# A nanobody against a fungal DUF4219 protein

The target is a DUF4219 domain-containing protein, or possibly one domain of it, from the fungus Ophiocordyceps polyrhachis-furcata BCC 54312. The binding site consists of helical surfaces and the loops beside them, and the binder is a nanobody (VHH) of 122 residues.

Target sequence: MGRDFEVSREKYSFAKLSGSGNYTHWALRMDSLLIREKLQGALGSIAHNKSEDALALIRLQLEDGPLTQIMHLRSAKEAWDKLKDLYNPGYAL

Starting nanobody: QVQLQESGGGLVQAGGSLRLSCAASGNLGKNNVMGWYRQAPGKEREFVASIRTDGRAYYADSVKGRFTISRDNAKNTVYLQMNSLKPEDTAVYYCAVEDPDDDDDSRTLQYWGQGTQVTVSS

A model of the two together, with the target as the first chain:
């Protein structure tokens, strides 16, 4: 794998989701990454053709705590919705 | 236990329009998702569009700007307005409903219609 692959990883690196304290900014950056990778549509259906690719990217952006909470889920949509339920500070209302 | 009734498919010339409808009968949760998939001969079934109960819609890149999804929550009915149709849109279009299980967050029930043929002639 060449230098461009490693630079690409660093260019898209942002703080992993650690909890409610950084959820709002994390979600904006994660949504932007999914849009850039043409995977945002996977958040619209559990049967989306690219759900596995989107789920993999979401998982890579989670600290161990949030990862443990969604590691049993099989789709990007379910993981995305669960993370919002768990960590969005305004969602409980 | 949920049944889906599709309508609105048919034959249309390129550049034309069709409107698909799908009514769901039975009990759906408040956070269900209704949508459309399509399958052309020899290809895998692919996502077209979906819409949540709050109206948030998602589209495949290949249909964005040409197709519009909408829903009537009172009737549990989803619509797909397909404009500027191309021969590449020829497929069987399937209605789908996703109903998340309130008691088990790892389980979302899926329901599929029988499909309706859309054929776009050049």
């Amino acid at each position: 794998m060449g230098r461009d692959f490693e630079v690409s990883r660093e260019k898209y690196s942002f703080a992993k989701l650690s909890g409610s304290g950084n959820y709002t900014h994390w979600a904006l950056r994660m949504d932007s990454l999914l849009i850039r990778e043409k995977l945002q549509g996977a958040l619209g259906s559990i049967a989306h053709n690219k759900s596995e690719d989107a789920l993999a990217l979401i998982r890579l952006q989670l600290e161990d705590g949030p990862l443990t909470q969604i590691m049993h889920l099989r789709s990007a949509k379910e993981a995305w919705d669960k993370l919002k339920d768990l960590y969005n500070p305004g969602y409980a209302l | 236990q949920v049944q889906l009734q599709e309508s609105g498919g048919g034959l249309v010339q390129a550049g034309g329009s069709l409107r698909l409808s799908c009514a769901a009968s039975g009990n759906l949760g408040k956070n269900n998702v209704m949508g459309w998939y399509r399958q052309a001969p020899g290809k895998e079934r692919e996502f077209v569009a979906s819409i949540r109960t709050d109206g948030r819609a998602y589209y495949a890149d290949s249909v964005k700007g040409r197709f519009t999804i909408s829903r009537d929550n009172a009737k549990n009915t989803v619509y797909l307005q397909m404009n500027s149709l191309k021969p590449e849109d020829t497929a069987v279009y399937y209605c789908a409903v996703e109903d998340p299980d309130d008691d088990d967050d790892s389980r979302t029930l899926q329901y599929w219609g029988q499909g309706t043929q859309v054929t776009v002639s050049s």

Every structure here, and every gain, loss or tie, is a computed estimate rather than a measurement. Residues are numbered sequentially along each chain, with no antibody numbering scheme. All changes are to the nanobody, and each design is built on and compared with the current lead, initially the starting sequence.

## The middle of CDR3

What happens when D105N and S106A are made together in CDR3?

Result: Predicted affinity is far lower. In the current lead, binder D105 forms a salt bridge with target K82, while binder S106 only grazes target H72, L73 and E78. Asparagine gives up the charge, which may matter, but the variant has no reliable pose and the two changes cannot be separated.

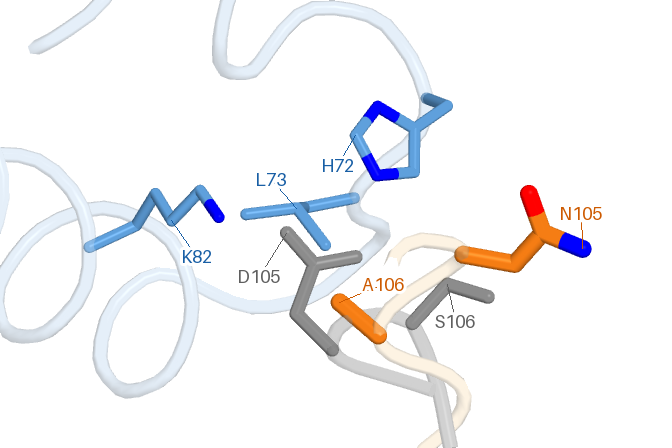
D105N and S106A near target H72, L73 and K82, with old side chains in gray, new ones in orange and target residues in blue. These views use one predicted model apiece and draw its polar contacts as dashes; the discussion ignores those that don't recur across predictions.

How does D105W fare alone?

Result: Computed binding goes down sharply. Tryptophan cannot form the salt bridge with target K82, and no convincing complex emerges. In this setting, its large double ring apparently offers nothing to compensate.

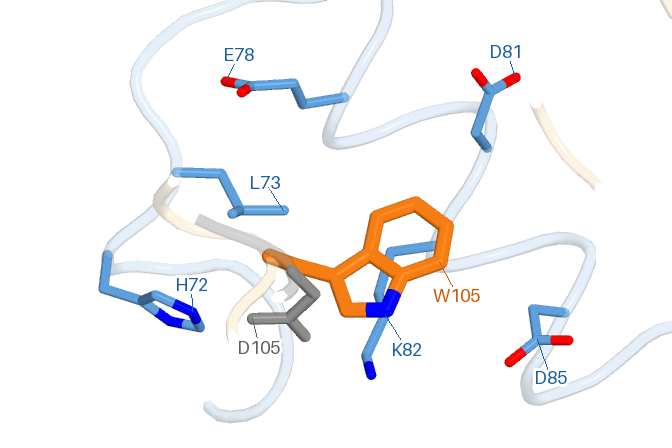
D105W beside target H72, L73, E78, D81, K82 and D85.

## Around target G44, S45 and I46

What does E98M, early in CDR3, do?

Result: The design scores far below the current lead. Binder E98 packs against target S45 and I46, hydrogen bonding to S45 and to the backbone of I46. Methionine has a similar reach but lacks the carboxylate oxygens, a likely reason the pose becomes uncertain.

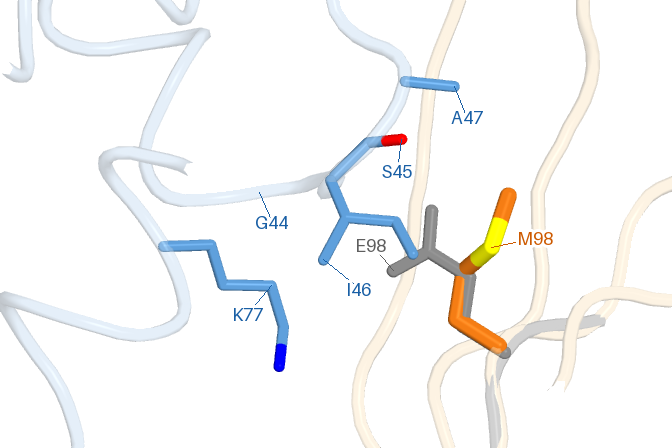
E98M laid onto the earlier pose, near target S45, I46 and K77.

What about E98K together with S106H?

Result: Predicted affinity is again much lower. Lysine puts a hydrogen-bond donor where glutamate offers acceptors to the target's S45 and I46 loop, and brings a positive charge near target K77. Either could hurt, though the model yields no dependable pose, and histidine at the lightly engaged binder position 106 may contribute.

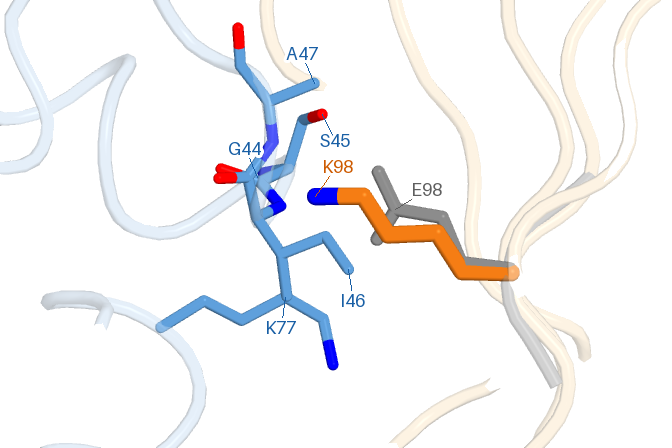
E98K laid onto the earlier pose, near target S45, I46 and K77.

How does Y58V in CDR2 compare?

Result: Computed binding drops steeply. Binder Y58 lies against target L43 and G44. Glycine has no side chain, leaving a flat patch that a ring can cover. Valine is probably too short to do so, and the binder's placement becomes unclear.

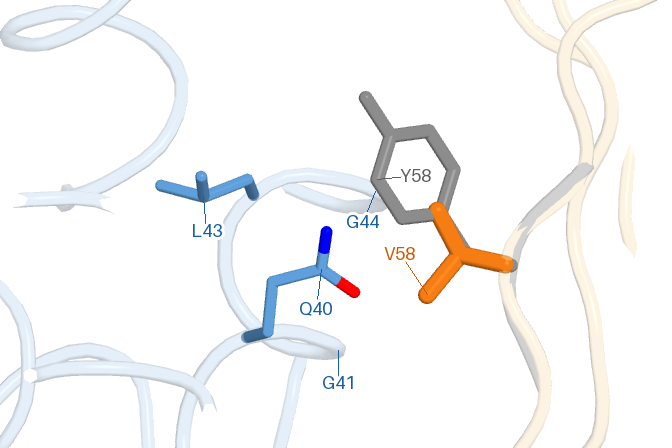
Y58V laid onto the earlier pose, near target Q40, G41, L43 and G44.

And E98W in CDR3?

Result: This design scores well below the current lead, by a large margin. Tryptophan is bulky and cannot accept hydrogen bonds as glutamate does at target S45 and I46. No trustworthy pose results, suggesting that hydrophobic surface is a poor substitute for the carboxylate.

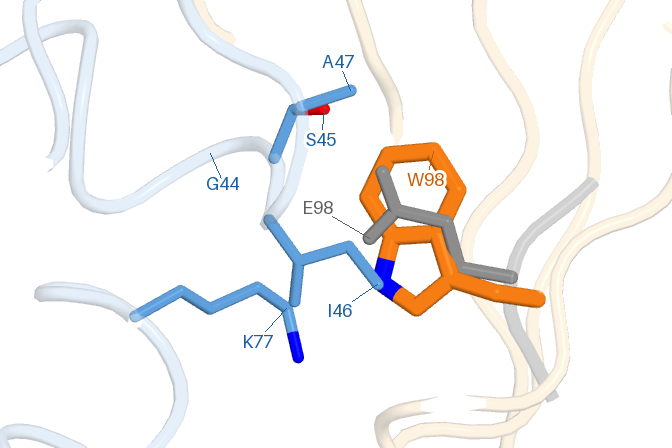
E98W laid onto the earlier pose, near target S45, I46 and K77.

## Later CDR3 positions and CDR2

What comes of pairing D105E with S106R?

Result: Predicted affinity is far lower. Glutamate keeps the charge that pairs with target K82 but extends it by one carbon, while arginine replaces a small serine near target H72 and L73. Without a settled pose, it is unclear which change does the damage.

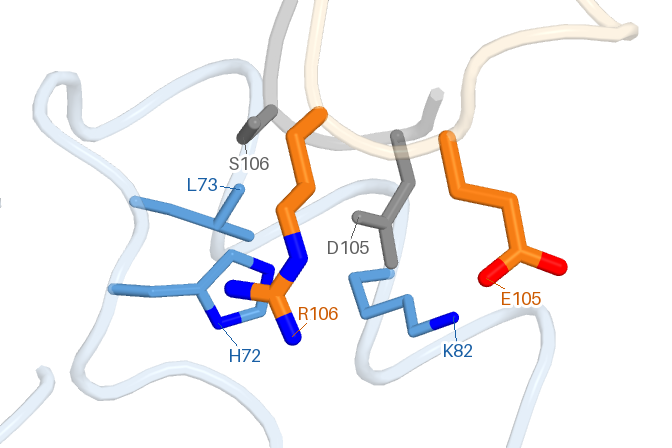
D105E and S106R laid onto the earlier pose, near target H72, L73 and K82.

What if R52S in CDR2 accompanies T108V in CDR3?

Result: Computed binding goes down a long way, with no credible pose. Binder R52 hydrogen bonds to the backbone of target L43 and forms a salt bridge with target D81, though it also sits near the like charge of target K77. Binder T108 packs against target I46 and hydrogen bonds to target E78. Serine lacks arginine's reach and valine lacks threonine's hydroxyl, so polar links are removed in two places at once.

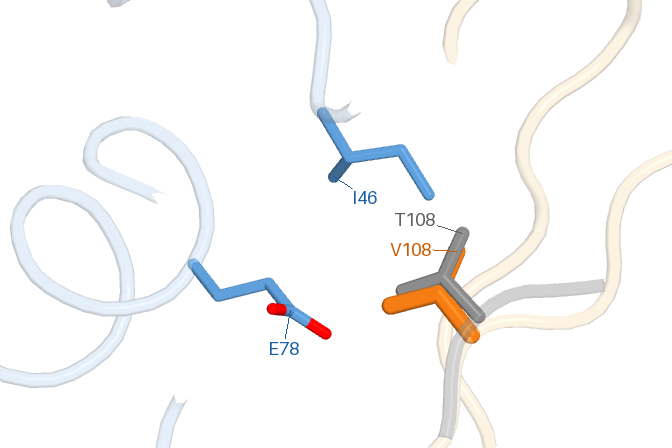
T108V beside target I46 and E78.

What is the effect of Q110L, toward the end of CDR3?

Result: The design scores above the starting nanobody and becomes the current lead. Glutamine packs against target I46, whereas leucine only brushes target A47. The contacts do not explain the gain.

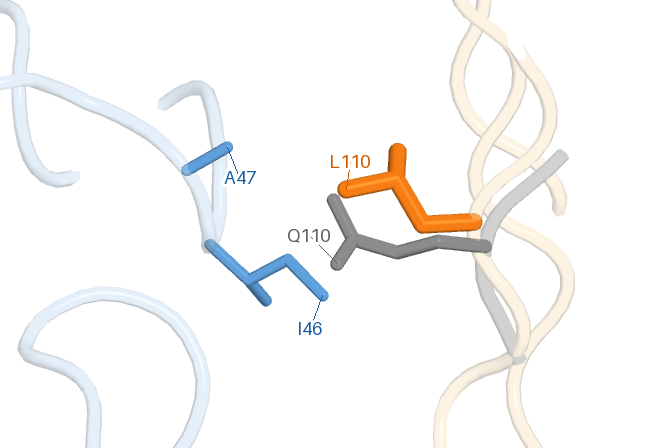
Q110L beside target I46 and A47.

## CDR1 and CDR2 near target K77

How do V33R in CDR1 and R52G in CDR2 fare together?

Result: Predicted affinity is lower. Binder V33 hardly meets target G44 and K77, while the new arginine hydrogen bonds to the G44 backbone and packs against K77. Binder Y58 also gains contact with target Q40. However, G52 loses the links to target L43 and D81, and positive charge remains near K77. Glycine may also loosen CDR2.

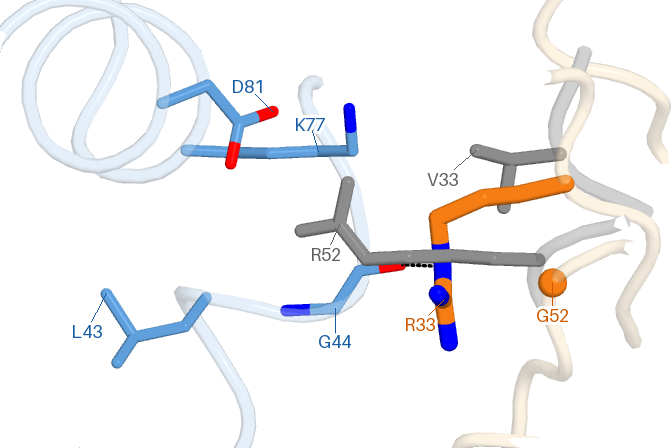
V33R and R52G near target L43, G44, K77 and D81.

What about V33S with R52S?

Result: Computed binding goes up, and both changes enter the current lead. Binder S33 touches the target as lightly as valine does, and S52 makes no lasting contact. Elsewhere, binder Y37 gains packing against target S45, binder F47 against target G44, and binder Y58 against target Q40, although F47 loses a backbone hydrogen bond to target N49. Smaller side chains may let this face settle closer. Evidently the interface can manage without arginine at position 52.

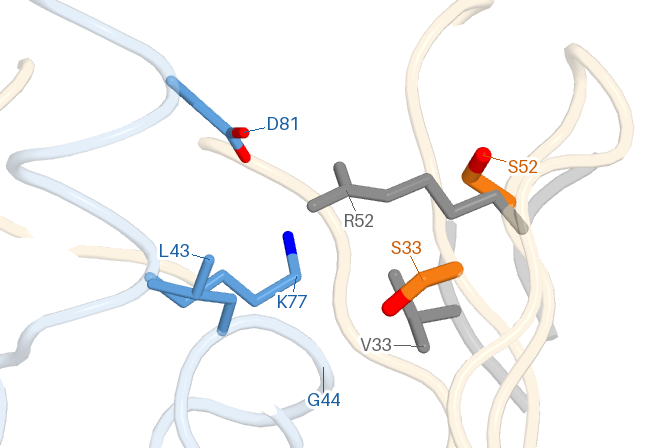
V33S and R52S near target L43, G44, K77 and D81.

What does S33W do in CDR1?

Result: Predicted affinity is about the same, so the current lead keeps serine. Tryptophan packs against target K77, which serine scarcely reaches. There seems to be room for a large side chain, but little reward for it.

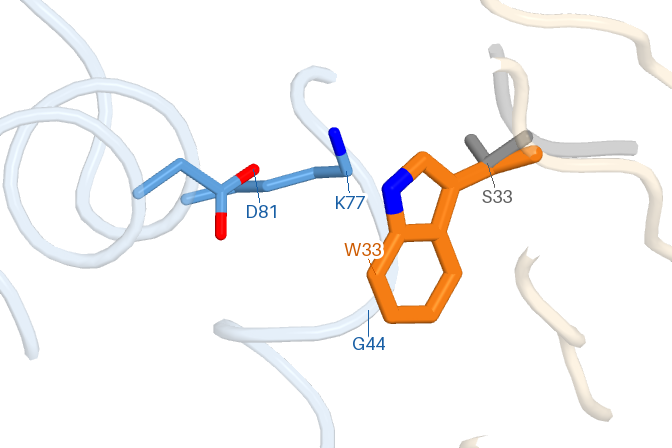
S33W near target G44, K77 and D81.

## CDR3 and its neighboring loops

What follows from D54Q in CDR2 with E98T in CDR3?

Result: The design scores far below the current lead and has no well-defined pose. Binder D54 has no stable target contact to lose, so suspicion falls on E98T. Threonine is polar, but uncharged and probably too short to reproduce glutamate's hydrogen bonds to target S45 and I46.

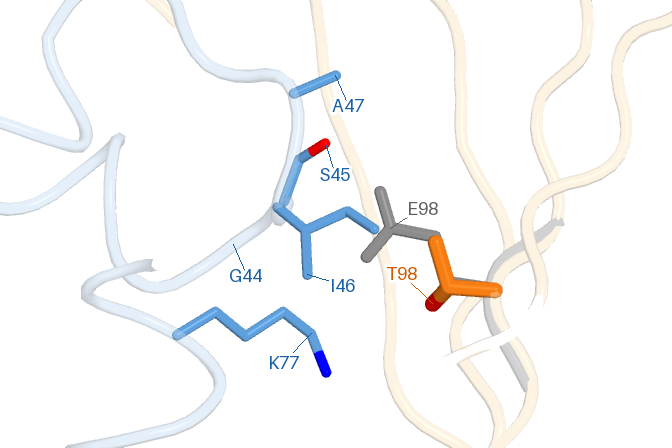
E98T laid onto the earlier pose, near target S45, I46 and K77.

How does S50L in CDR2 fare with R107I in CDR3?

Result: Computed binding falls heavily. The pose shifts, and the hydrogen bond from binder S50 to the backbone of target G44 disappears. Leucine instead grazes target L28, while position 107 goes from brushing target E78 to packing against target K11. Binder F47 loses its packing on target G41 and G44, and binder Y58 loses target Q40. Leucine may be too large for the close approach to G44, though neither change is tested alone.

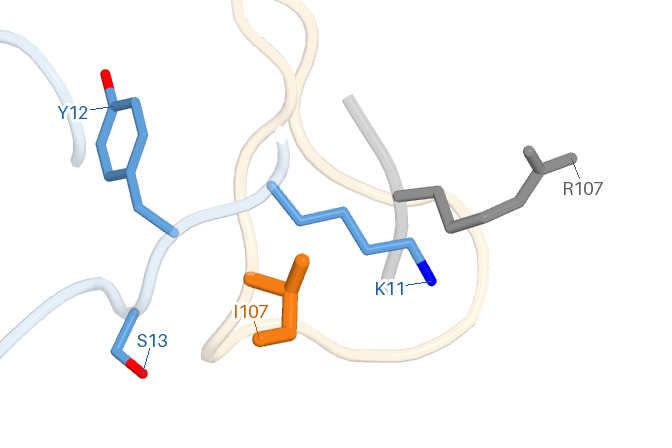
R107I near target K11, Y12 and S13, with the old binder laid onto the new pose.

What happens with N31R in CDR1 and D105Y in CDR3?

Result: Predicted affinity is higher, and the current lead takes both changes. Binder N31 has no regular contact, whereas arginine forms a salt bridge with target D85. Position 105 gives up its salt bridge with target K82 and a hydrogen bond to target H72. In exchange, tyrosine lies along target E78, D81, K82 and D85 and hydrogen bonds to D85. Binder D54 also gains a salt bridge with target K84, and binder S50 packs against target G44.

A ring tipped with a hydroxyl plausibly suits this charged helix better than tryptophan does. The earlier D105W has a different background, however, and here R31 may share the credit.

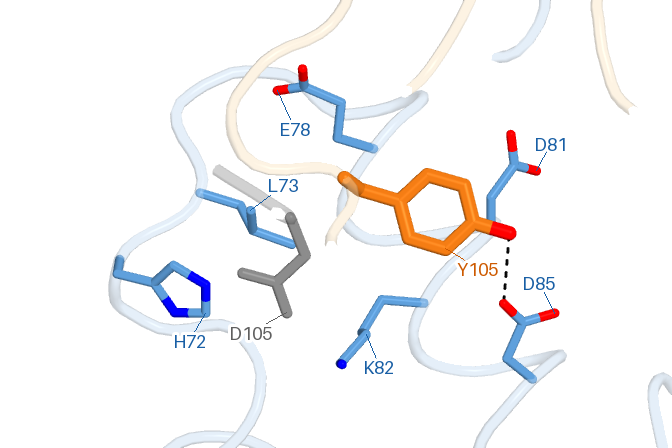
D105Y beside target H72, L73, E78, D81, K82 and D85.

## CDR2 near target L43, with CDR3

What do S52R and Y58F do together in CDR2?

Result: Computed binding goes up, making this the current lead. In place of a serine with no lasting contact, the restored arginine hydrogen bonds to the target L43 backbone, packs against target K77 and pairs with target D81. Phenylalanine keeps tyrosine's packing on target Q40, L43 and G44, suggesting that the hydroxyl is dispensable. Binder S33 gains a hydrogen bond to target K77, and binder Y37 gains one to the target A47 backbone. Arginine's value seems to depend on its surroundings, and neither change is isolated.

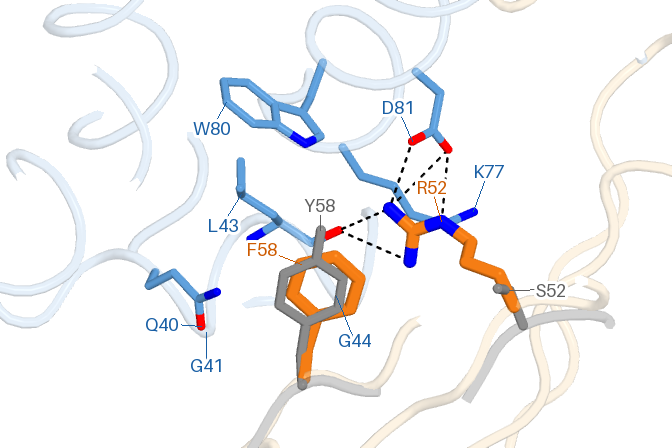
S52R and Y58F near target Q40, L43, G44, K77 and D81.

How does F58Y in CDR2 compare when joined by T108V in CDR3?

Result: The design scores below the current lead. Tyrosine keeps the ring's contacts and adds target G41. Valine still packs against target I46 but loses the hydrogen bond to target E78. Binder R52 also stops packing against target K77, and binder Y105 loses its hydrogen bond to target D85. Both designs containing T108V decline, which hints that the threonine hydroxyl matters without proving it.

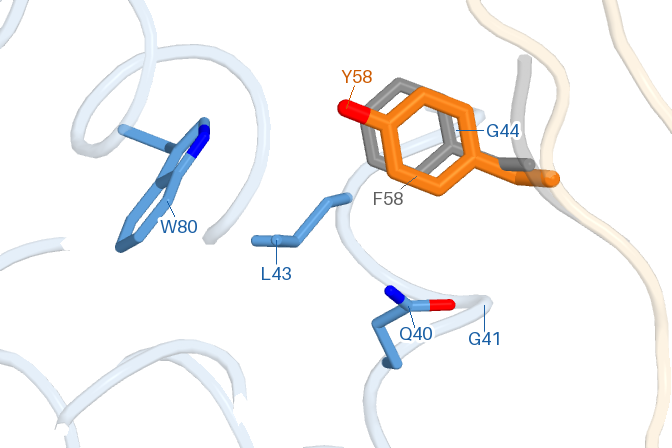
F58Y near target Q40, G41, L43, G44 and W80.

What about F58R in CDR2 with D104L in CDR3?

Result: Predicted affinity is far lower, and no reliable pose remains. Arginine replaces the ring covering target Q40, L43 and G44 with a flexible, charged chain. Leucine cannot keep the hydrogen bond from binder D104 to target H72. Either loss could be responsible.

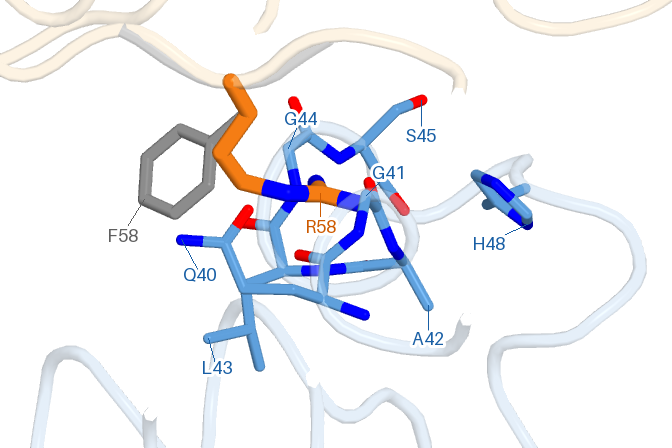
F58R laid onto the earlier pose, near target Q40, G41, L43 and G44.

## The whole interface

The best design overall carries N31R, V33S, Y58F, D105Y and Q110L, with position 52 back at its original arginine. Its predicted affinity is far higher than that of the starting nanobody, and its interface is modelled with confidence.

Final nanobody: QVQLQESGGGLVQAGGSLRLSCAASGNLGKRNSMGWYRQAPGKEREFVASIRTDGRAFYADSVKGRFTISRDNAKNTVYLQMNSLKPEDTAVYYCAVEDPDDDDYSRTLLYWGQGTQVTVSS

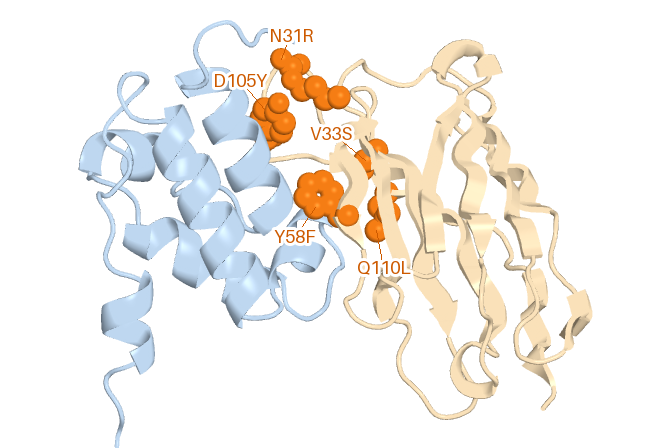
The final complex, with the target in pale blue, the binder in pale orange and side chains that differ from the start as orange spheres.

## What this target wants from a binder

Around target L43 to H48, the predictions favor polar anchors surrounded by aromatic packing. Binder E98 is the clearest anchor, bonding to target S45 and I46 and, in the final model, pairing with target K77. The predictions also favor a small serine at binder position 50 and a ring at 58. Framework Y37 and F47 cover the same stretch, though neither is varied.

Along the target's charged helix, the favored combination is binder R31 and Y105 at target D85, binder R52 at target D81, and the hydroxyl of binder T108 at target E78. Binder D54, R56 and D104 add polar links to target K84, D31 and H72, respectively. Most of these preferences rest on paired changes or modelled contacts alone. Binder position 33 accepts serine or tryptophan, and leucine at 110 helps for reasons the contacts leave open.

The predictions argue against replacing binder E98, removing the ring at 58 or putting tryptophan at 105 in the starting design. More tentatively, they discourage adding bulk at 50 and swapping the polar side chains at 104 and 108 for hydrophobic ones.